Reading mutations in a nanobody against a Steinernema glutaredoxin

The surface this nanobody covers belongs to a glutaredoxin domain-containing protein from Steinernema. It is a largely helical patch of hydrophobic side chains with an acidic rim, along with part of the N-terminal stretch. Every structure and outcome described here is computed rather than measured.

Target sequence: MQIFNRFVLGFCLVGSVFARPVKTPESTEDVARDIARDIETHKVMLYSKTYCPFSKAMKALLENYDIKDMKVVELDLEEKMHDMQDYLETLSGIHTVPQLFVKGKFVGNFEETEVKEDTGELQKILRDATAI

Starting nanobody: EVQLQASGGGLVQAGGSLRLSCAASRSVSSMLMVGWYRQAPGKQRELVASIIGRRFTFYPDSVKGRFAISRDNAENTVYLQMNSLKPEDTAVYYCNTAPSDFQEFWGQGTQVTVSS

Backbone model:
Amino acid sequence: MQIFNRFVLGFCLVGSVFARPVKTPESTEDVARDIARDIETHKVMLYSKTYCPFSKAMKALLENYDIKDMKVVELDLEEKMHDMQDYLETLSGIHTVPQLFVKGKFVGNFEETEVKEDTGELQKILRDATAI
Amino acid sequence: EVQLQASGGGLVQAGGSLRLSCAASRSVSSMLMVGWYRQAPGKQRELVASIIGRRFTFYPDSVKGRFAISRDNAENTVYLQMNSLKPEDTAVYYCNTAPSDFQEFWGQGTQVTVSS
Repeated sequence: MQIFNRFVLGFCLVGSVFARPVKTPESTEDVARDIARDIETHKVMLYSKTYCPFSKAMKALLENYDIKDMKVVELDLEEKMHDMQDYLETLSGIHTVPQLFVKGKFVGNFEETEVKEDTGELQKILRDATAI
Repeated sequence: EVQLQASGGGLVQAGGSLRLSCAASRSVSSMLMVGWYRQAPGKQRELVASIIGRRFTFYPDSVKGRFAISRDNAENTVYLQMNSLKPEDTAVYYCNTAPSDFQEFWGQGTQVTVSS
């Protein structure tokens, strides 16, 4: 019971608290190149963690659409998770997941995206990107 | 530190209904994920309902179909509607959120007593 409140939210907000891999210029550059490529080449990009309830809720929200050209990256399965979250923060202003990008632009975390769903703005964003 | 205050408990006959309220003293964002919990004497606290955002709900089988969690953003309040109450639903009920700082404080709960 306590696991749901403490561990799940913690996993969405904070990565490993133990020793982090040493960053190298090549590792940081590779991460930036790969993320920038994915965001620019896929109509819809979702950065997620498999265990995060907000990431799961975002996926469920997006399942209401027949989205074309969507890629999901599970950061908790990536060796360079911390570098990836650091770079994503430079793009979106947040370090947490989920993060939704449509046609190269940051749309929001779960809370921001749900507001856009409730107002009809998300559907417009997806249509304008020809993602639906 | 975010504290959620549960209220609305009382004594009710089996088969009856109660509606519990969970209010926060802080912003709506602290209410993005809210869970209702209960603790009967001698038992561990257990989750009985949760809501993420406005529409994503979860219930364990013991209460599914009888309990309903909902949110009223205008009042910054989360509700637990409890129907078809049974004596085994007798417990102290709490609400809580999981804030980003990992601090979880359990306020006073609200007693629900279901008589046969």

Numbering is sequential along each chain, with no antibody scheme applied. Initially, the binder's CDR1 residues Leu32 and Met33 rest on target Phe54. In CDR2, Ile52 and Phe56 meet the hydrophobic patch, while Arg54 and Arg55 pair with the acidic rim. In CDR3, Glu104 lies against target Asn5 and Arg6. Each round mutates the incumbent, the best binder so far, and is compared with it.

Round 1. Is predicted binding impaired by p.Val34Ala?

Result: Yes, impaired. Binder Val34, in CDR1, has no consistent contact with the target, yet the alanine variant cannot be docked with confidence. The contacts offer no explanation; perhaps valine supports the nanobody's own fold. The starting design stays.

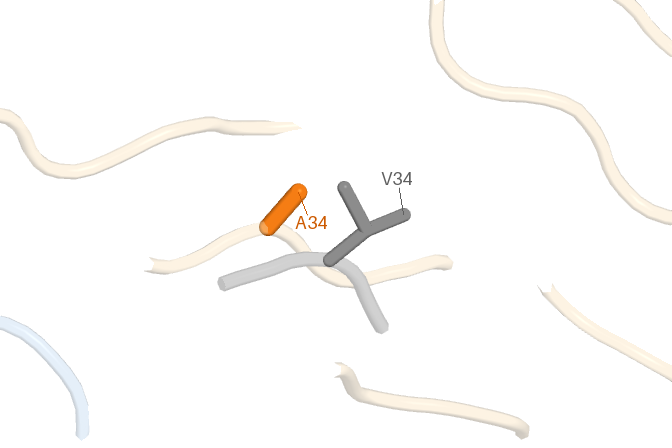
Close-up of p.Val34Ala, with the old side chain gray and the new one orange; target residues, blue in these views, are too distant to appear. The close-ups each come from a single predicted structure, whose polar contacts are dashed; some don't hold up in repeat predictions, and the text doesn't count them.

Round 2. Is p.Ile52Thr likely to strengthen binding?

Result: No, it is predicted to weaken it. Binder Ile52 nestles against target Pro53, Phe54 and Phe110, whereas the threonine variant has no reliable pose. A hydroxyl group is probably costly among these nonpolar rings. Isoleucine is retained.

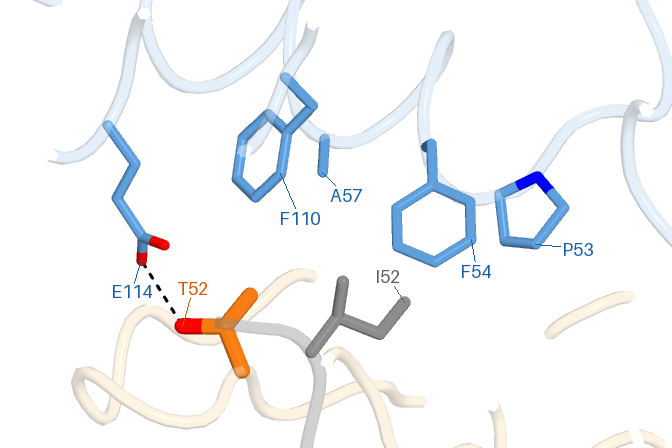
Close-up of p.Ile52Thr with target Pro53, Phe54, Ala57 and Phe110.

Round 3. What do p.Arg54Lys, p.Phe56Lys, p.Ser100Arg and p.Glu104Gly together do to the strength of the complex?

Result: They weaken it greatly in the prediction. No dependable pose remains to show Arg54's bonds to the target's acidic rim, Phe56's hydrophobic contacts or Glu104's N-terminal ones; Ser100 has no steady contact to lose. A lysine charge facing target Ala60, Leu61 and Phe110 is a plausible culprit, but no mutation is isolated. All are discarded.

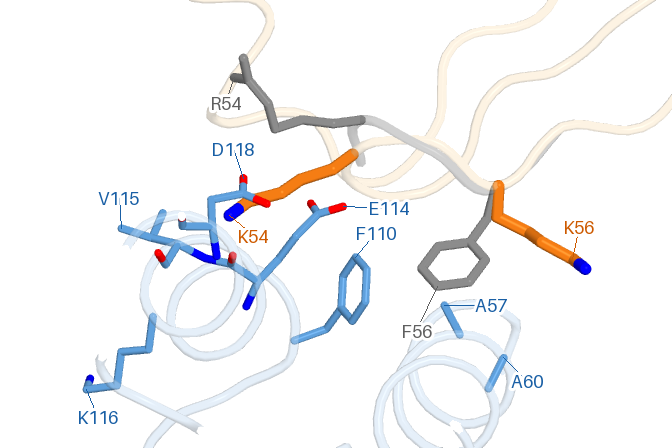
The p.Phe56Lys and p.Arg54Lys side chains, laid onto the earlier pose, with target Ala57, Ala60, Phe110, Glu114 and Asp118.

Round 4. How would you characterise the impact of p.Asp101Glu on the modelled bound state?

Result: The bound state is predicted to be stabilised. In CDR3, Asp101 makes no lasting contact, but glutamate reaches target Phe54 and Asn109 and hydrogen-bonds to the backbone of Phe110. The extra methylene probably supplies that reach. The pose also shifts: binder Ile52 gains target Ala57, Phe56 loses it, and Phe58 settles on target Lys56 and Ala57. This variant becomes the incumbent.

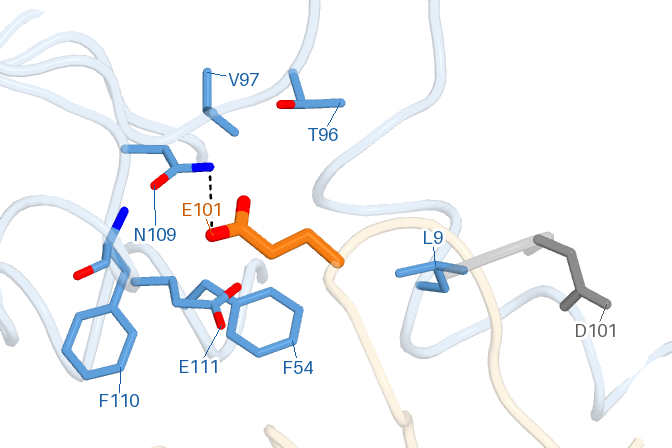
Close-up of p.Asp101Glu, the old binder laid onto the new pose, with target Phe54, Asn109, Phe110 and Glu111.

Round 5. I'm deciding whether to order the p.Leu32Phe variant. Is it expected to bind better or worse than the incumbent?

Result: Much worse; predicted binding drops steeply. Binder Leu32 fits against target Phe54, Phe110 and Glu111, and with phenylalanine the placement becomes uncertain. Both residues are hydrophobic, so the larger, rigid ring probably does not fit. Leucine stays.

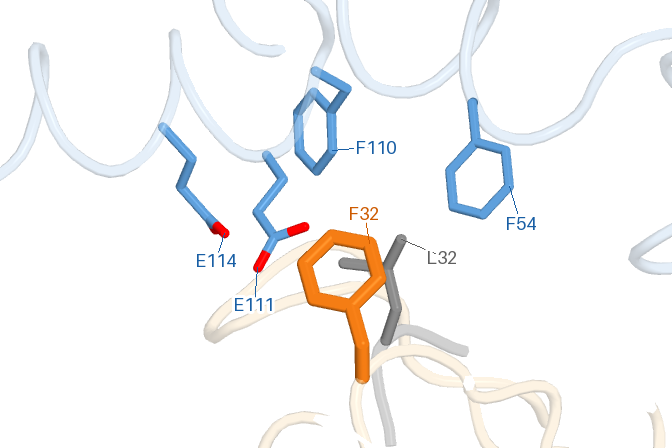
Close-up of p.Leu32Phe with target Phe54, Phe110, Glu111 and Glu114.

Round 6. Is predicted binding impaired by p.Glu101Tyr?

Result: No, it is about the same. Like glutamate, tyrosine touches target Phe54 and Asn109 and hydrogen-bonds to the Phe110 backbone. This suggests that length and a polar tip matter more here than negative charge. The incumbent keeps Glu101.

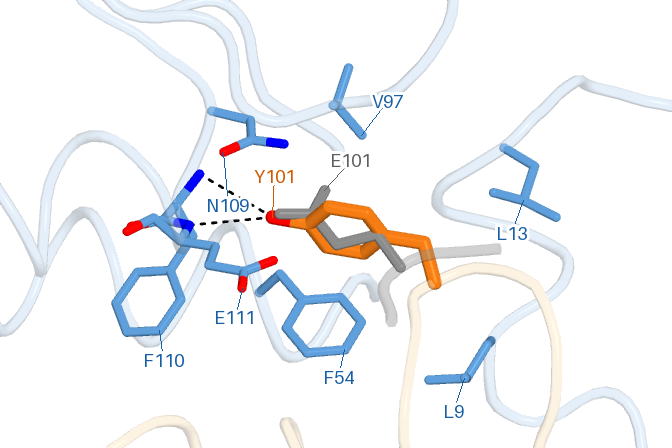
Close-up of p.Glu101Tyr with target Phe54, Asn109, Phe110 and Glu111.

Round 7. Are p.Phe56Leu, p.Phe58Val, p.Glu101Asp and p.Phe102Leu together likely to strengthen binding?

Result: No, they are predicted to weaken it severely. The model no longer places the binder convincingly. In the incumbent, Phe56 and Phe58 cover the target helix from Lys56 to Leu61, Glu101 bonds to target Phe110, and Phe102 lies on target Leu13 and Thr96. Restoring aspartate undoes round 4 and probably contributes, but the other mutations cannot be judged separately. None is kept.

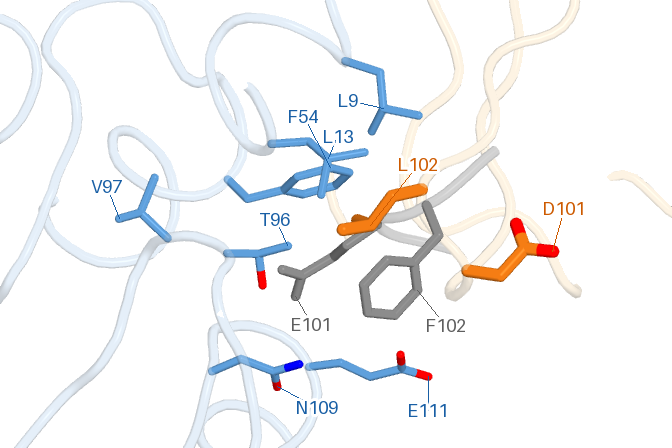
The p.Glu101Asp and p.Phe102Leu side chains, laid onto the earlier pose, with target Leu13, Phe54, Thr96 and Asn109.

Round 8. What does p.Gly53Ile do to the strength of the complex?

Result: It is predicted to weaken it. Binder Gly53, in CDR2, only grazes target Phe110 and Glu114, while isoleucine presses against both. However, binder Arg54 loses its packing and backbone hydrogen bond with Glu114, and Leu32 loses Phe110. Binder Glu101 gains contact with Phe110 but sits near the like-charged target Glu111. The added bulk appears to displace its neighbours, and glycine remains.

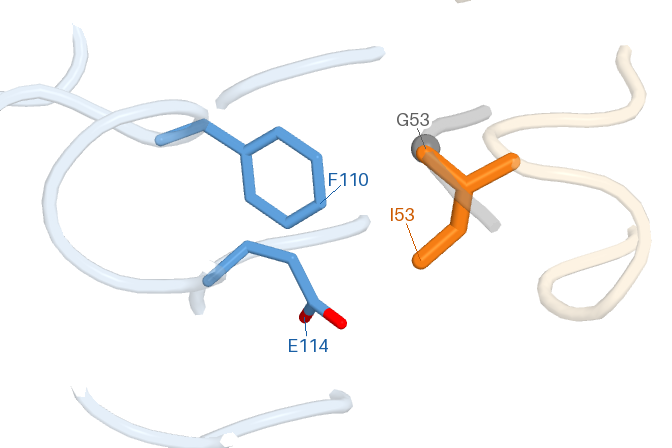
Close-up of p.Gly53Ile with target Phe110 and Glu114.

Round 9. How would you characterise the combined impact of p.Leu32Asn, p.Arg55Tyr, p.Phe58Trp and p.Glu101Ser on the modelled bound state?

Result: It is strongly destabilised in the prediction. No trustworthy pose emerges. The mutations put a polar group beside target Phe54 and Phe110, remove the charge pairing with Glu114 and Asp118, enlarge the ring on Lys56 and Ala57, and shorten the side chain reaching the Phe110 backbone. Any could contribute, and the incumbent stands.

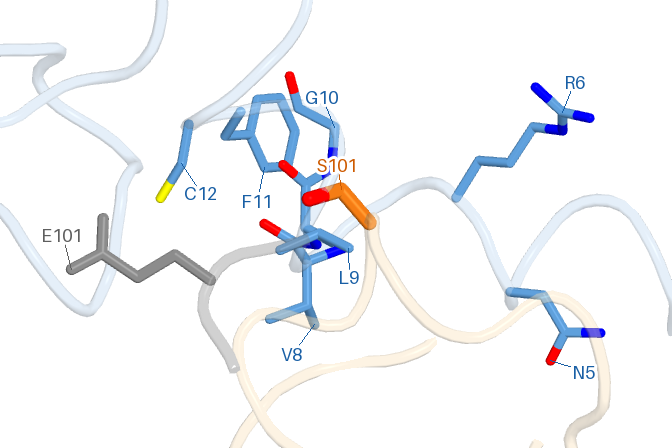
The p.Glu101Ser side chain, laid onto the earlier pose, with target residues Asn5, Arg6 and Val8 to Cys12.

Round 10. Suppose I am considering the p.Glu104Pro variant. Should I expect it to bind better or worse than the incumbent?

Result: Far worse, according to the prediction. Binder Glu104 lies along target Val8 and Leu9 and hydrogen-bonds to the Leu9 backbone; proline merely brushes target Phe7. The pose moves, bringing binder Phe102 onto target Phe7 and Phe11, while Leu32, Ile52 and Phe58 each give up packing. Proline lacks a polar side chain and restricts the backbone, either of which could disturb CDR3. Glutamate is retained.

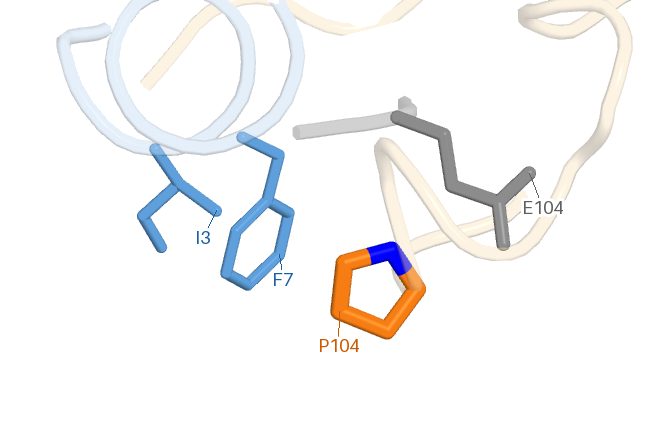
Close-up of p.Glu104Pro, the old binder laid onto the new pose, with target Ile3 and Phe7.

Round 11. Is predicted binding impaired by p.Glu101Ser alone?

Result: Yes, severely. Glutamate's contacts with target Phe54, Asn109 and Phe110 disappear, leaving serine just skimming target Phe7 in a shifted pose. Binder Ile52, Phe58 and Glu104 also lose contacts. Serine, like aspartate, seems too short for a gap that glutamate and tyrosine span. The mutation is dropped.

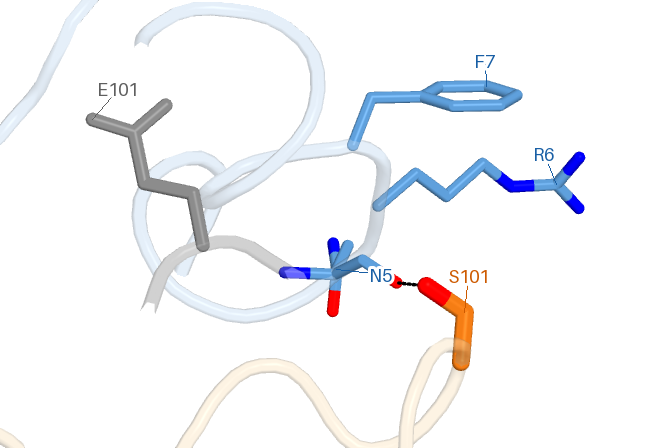
Close-up of p.Glu101Ser, the old binder laid onto the new pose, with target Asn5, Arg6 and Phe7.

Round 12. Is p.Ile52Val likely to strengthen binding?

Result: Yes, the prediction says so. Valine keeps isoleucine's contacts with target Pro53, Phe54, Ala57 and Phe110. Binder Phe56 regains Ala57, and Trp106 picks up target Ile3. The smaller side chain may let the surfaces settle together. Since threonine is similar in size but fares worse than isoleucine, staying nonpolar appears important. Val52 joins the incumbent.

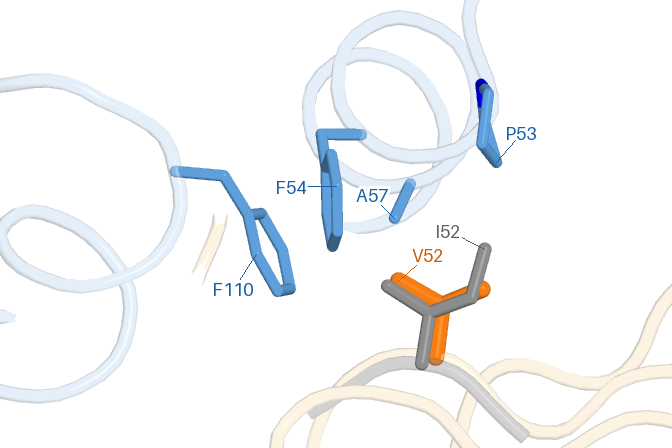
Close-up of p.Ile52Val with target Pro53, Phe54, Ala57 and Phe110.

Round 13. What does p.Phe56Asn do to the strength of the complex?

Result: It weakens the modelled complex. Binder Phe56 covers target Ala57, Ala60, Leu61 and Phe110, but asparagine keeps only Ala57. Binder Arg55 also loses its salt bridge to target Asp118, Phe58 loses Ala57, and Trp106 loses Ile3. A small amide is probably a poor cover for this greasy surface. Phenylalanine stays.

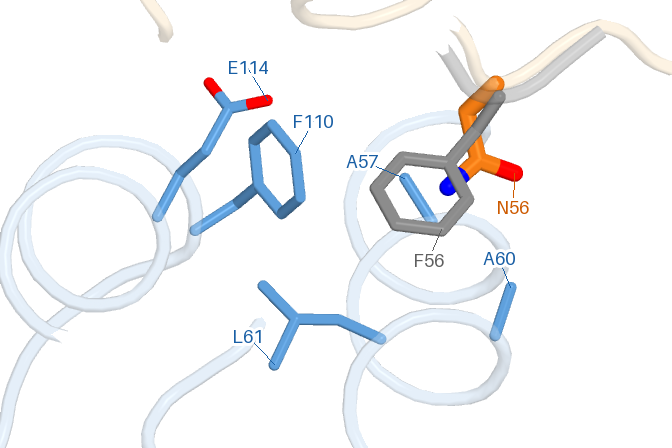
Close-up of p.Phe56Asn with target Ala57, Ala60, Leu61 and Phe110.

Round 14. How would you characterise the impact of p.Phe102Thr on the modelled bound state?

Result: The computed bound state is stabilised. Binder Phe102 leans on target Thr96, whereas threonine makes only glancing contact with Thr96 and Leu13, and binder Trp106 leaves target Ile3. These losses do not explain the gain, though the ring is evidently dispensable. Thr102 is carried forward.

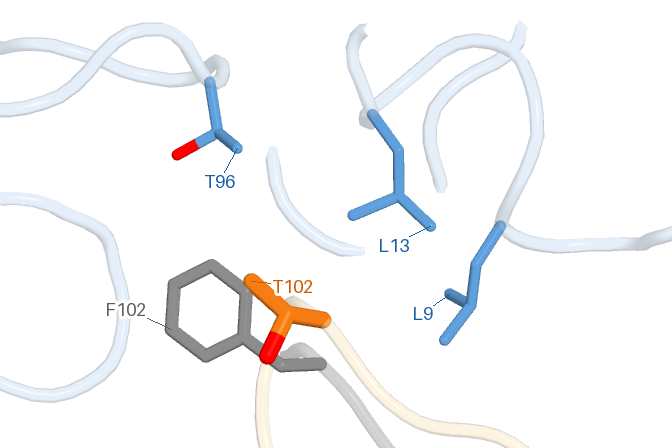
Close-up of p.Phe102Thr with target Leu9, Leu13 and Thr96.

Round 15. If I order the p.Phe58His variant, is it expected to bind better or worse than the incumbent?

Result: Much worse; predicted binding falls sharply. Binder Phe58 rests on target Lys56 and Ala57, and histidine retains only Lys56. Binder Glu104 also loses its hydrogen bond to target Leu9. The polar ring may suit this helix face poorly, although the contact changes look modest for so large a drop. The incumbent is unchanged.

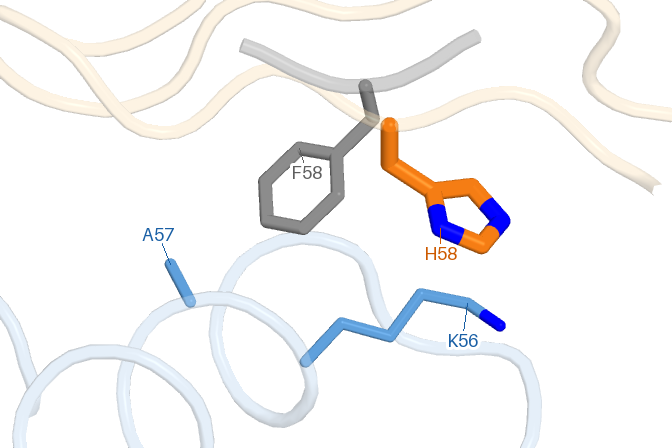
Close-up of p.Phe58His with target Lys56 and Ala57.

Round 16. Is predicted binding impaired by p.Ser100Thr?

Result: No, it is preserved. Both serine and threonine at this CDR3 position sit on the fringe of target Leu9 and Phe54. Binder Glu104 gains contact with target Val8, and Trp106 packs and hydrogen-bonds with target Arg6, yet the outcome hardly moves. Extra contacts need not mean a better design. Serine is kept.

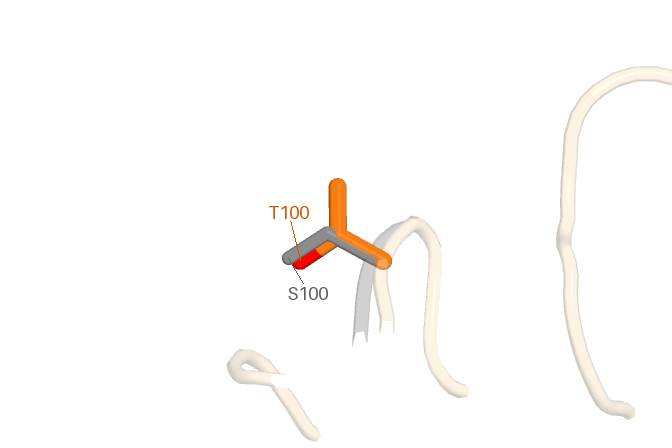
Close-up of p.Ser100Thr, with no target residue near enough to be drawn.

Round 17. Is p.Arg54Lys alone likely to strengthen binding?

Result: No, it is predicted to be neutral. Lysine reproduces arginine's packing on target Glu114 and Asp118, its backbone hydrogen bond to Glu114 and its salt bridge to Asp118. Either long, positive side chain seems to suit the acidic rim. The incumbent keeps arginine.

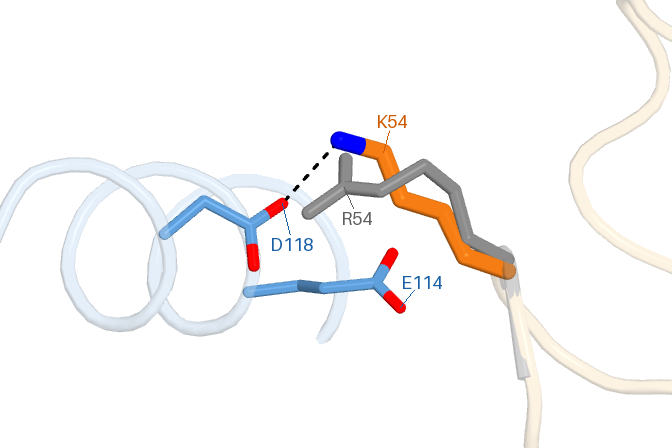
Close-up of p.Arg54Lys with target Glu114 and Asp118.

Round 18. What do p.Met33Leu, p.Arg54Lys, p.Phe56Ile and p.Phe58Leu together do to the strength of the complex?

Result: They are predicted to strengthen it. Binder Leu33 keeps methionine's contacts with target Pro53 and Phe54. Lys54 preserves the bonds to target Glu114 and Asp118, and Ile56 covers the same residues as phenylalanine. Leu58 holds target Lys56 and trades Ala57 for Pro53. As the pose shifts, framework Tyr37 meets target Phe11 and binder Glu104 loses its bond to target Leu9. Branched aliphatic side chains may fit the patch more snugly, but no single mutation can be credited. All are adopted.

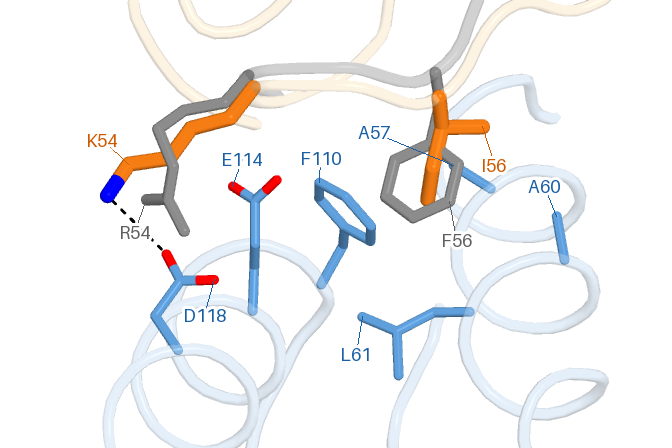
Close-up of p.Phe56Ile and p.Arg54Lys with target Ala57, Ala60, Leu61, Phe110, Glu114 and Asp118.

The best design overall carries p.Met33Leu, p.Ile52Val, p.Arg54Lys, p.Phe56Ile, p.Phe58Leu, p.Asp101Glu and p.Phe102Thr. It is predicted to bind far better than the starting nanobody, with a confidently modelled interface.

Final sequence: EVQLQASGGGLVQAGGSLRLSCAASRSVSSMLLVGWYRQAPGKQRELVASIVGKRITLYPDSVKGRFAISRDNAENTVYLQMNSLKPEDTAVYYCNTAPSETQEFWGQGTQVTVSS

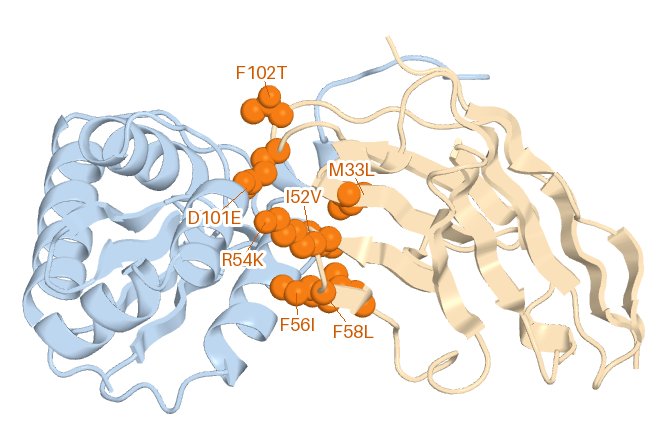
The whole final complex, with the target pale blue, the binder pale orange and side chains differing from the start as orange spheres.

The predictions favor a nonpolar cover over target Pro53, Phe54, Ala57, Ala60, Leu61 and Phe110. Binder positions 32, 33, 52, 56 and 58 provide it, using leucine, valine and isoleucine in the best design. They also favor a long, polar-tipped residue at binder position 101, glutamate or tyrosine, to reach the target backbone at Phe110. Positive side chains at binder positions 54 and 55 complement target Glu114 and Asp118, with lysine and arginine interchangeable at 54. Binder Glu104 engages the target's N-terminal stretch, finally at Gly10 and Phe11, though its partners vary with the pose. Threonine is preferred to phenylalanine at binder position 102.

The changes to avoid in the binder, on these predictions, are polar residues at 52, 56 or 58, extra bulk at 32 or 53, a short side chain at 101, proline at 104 and alanine in place of Val34.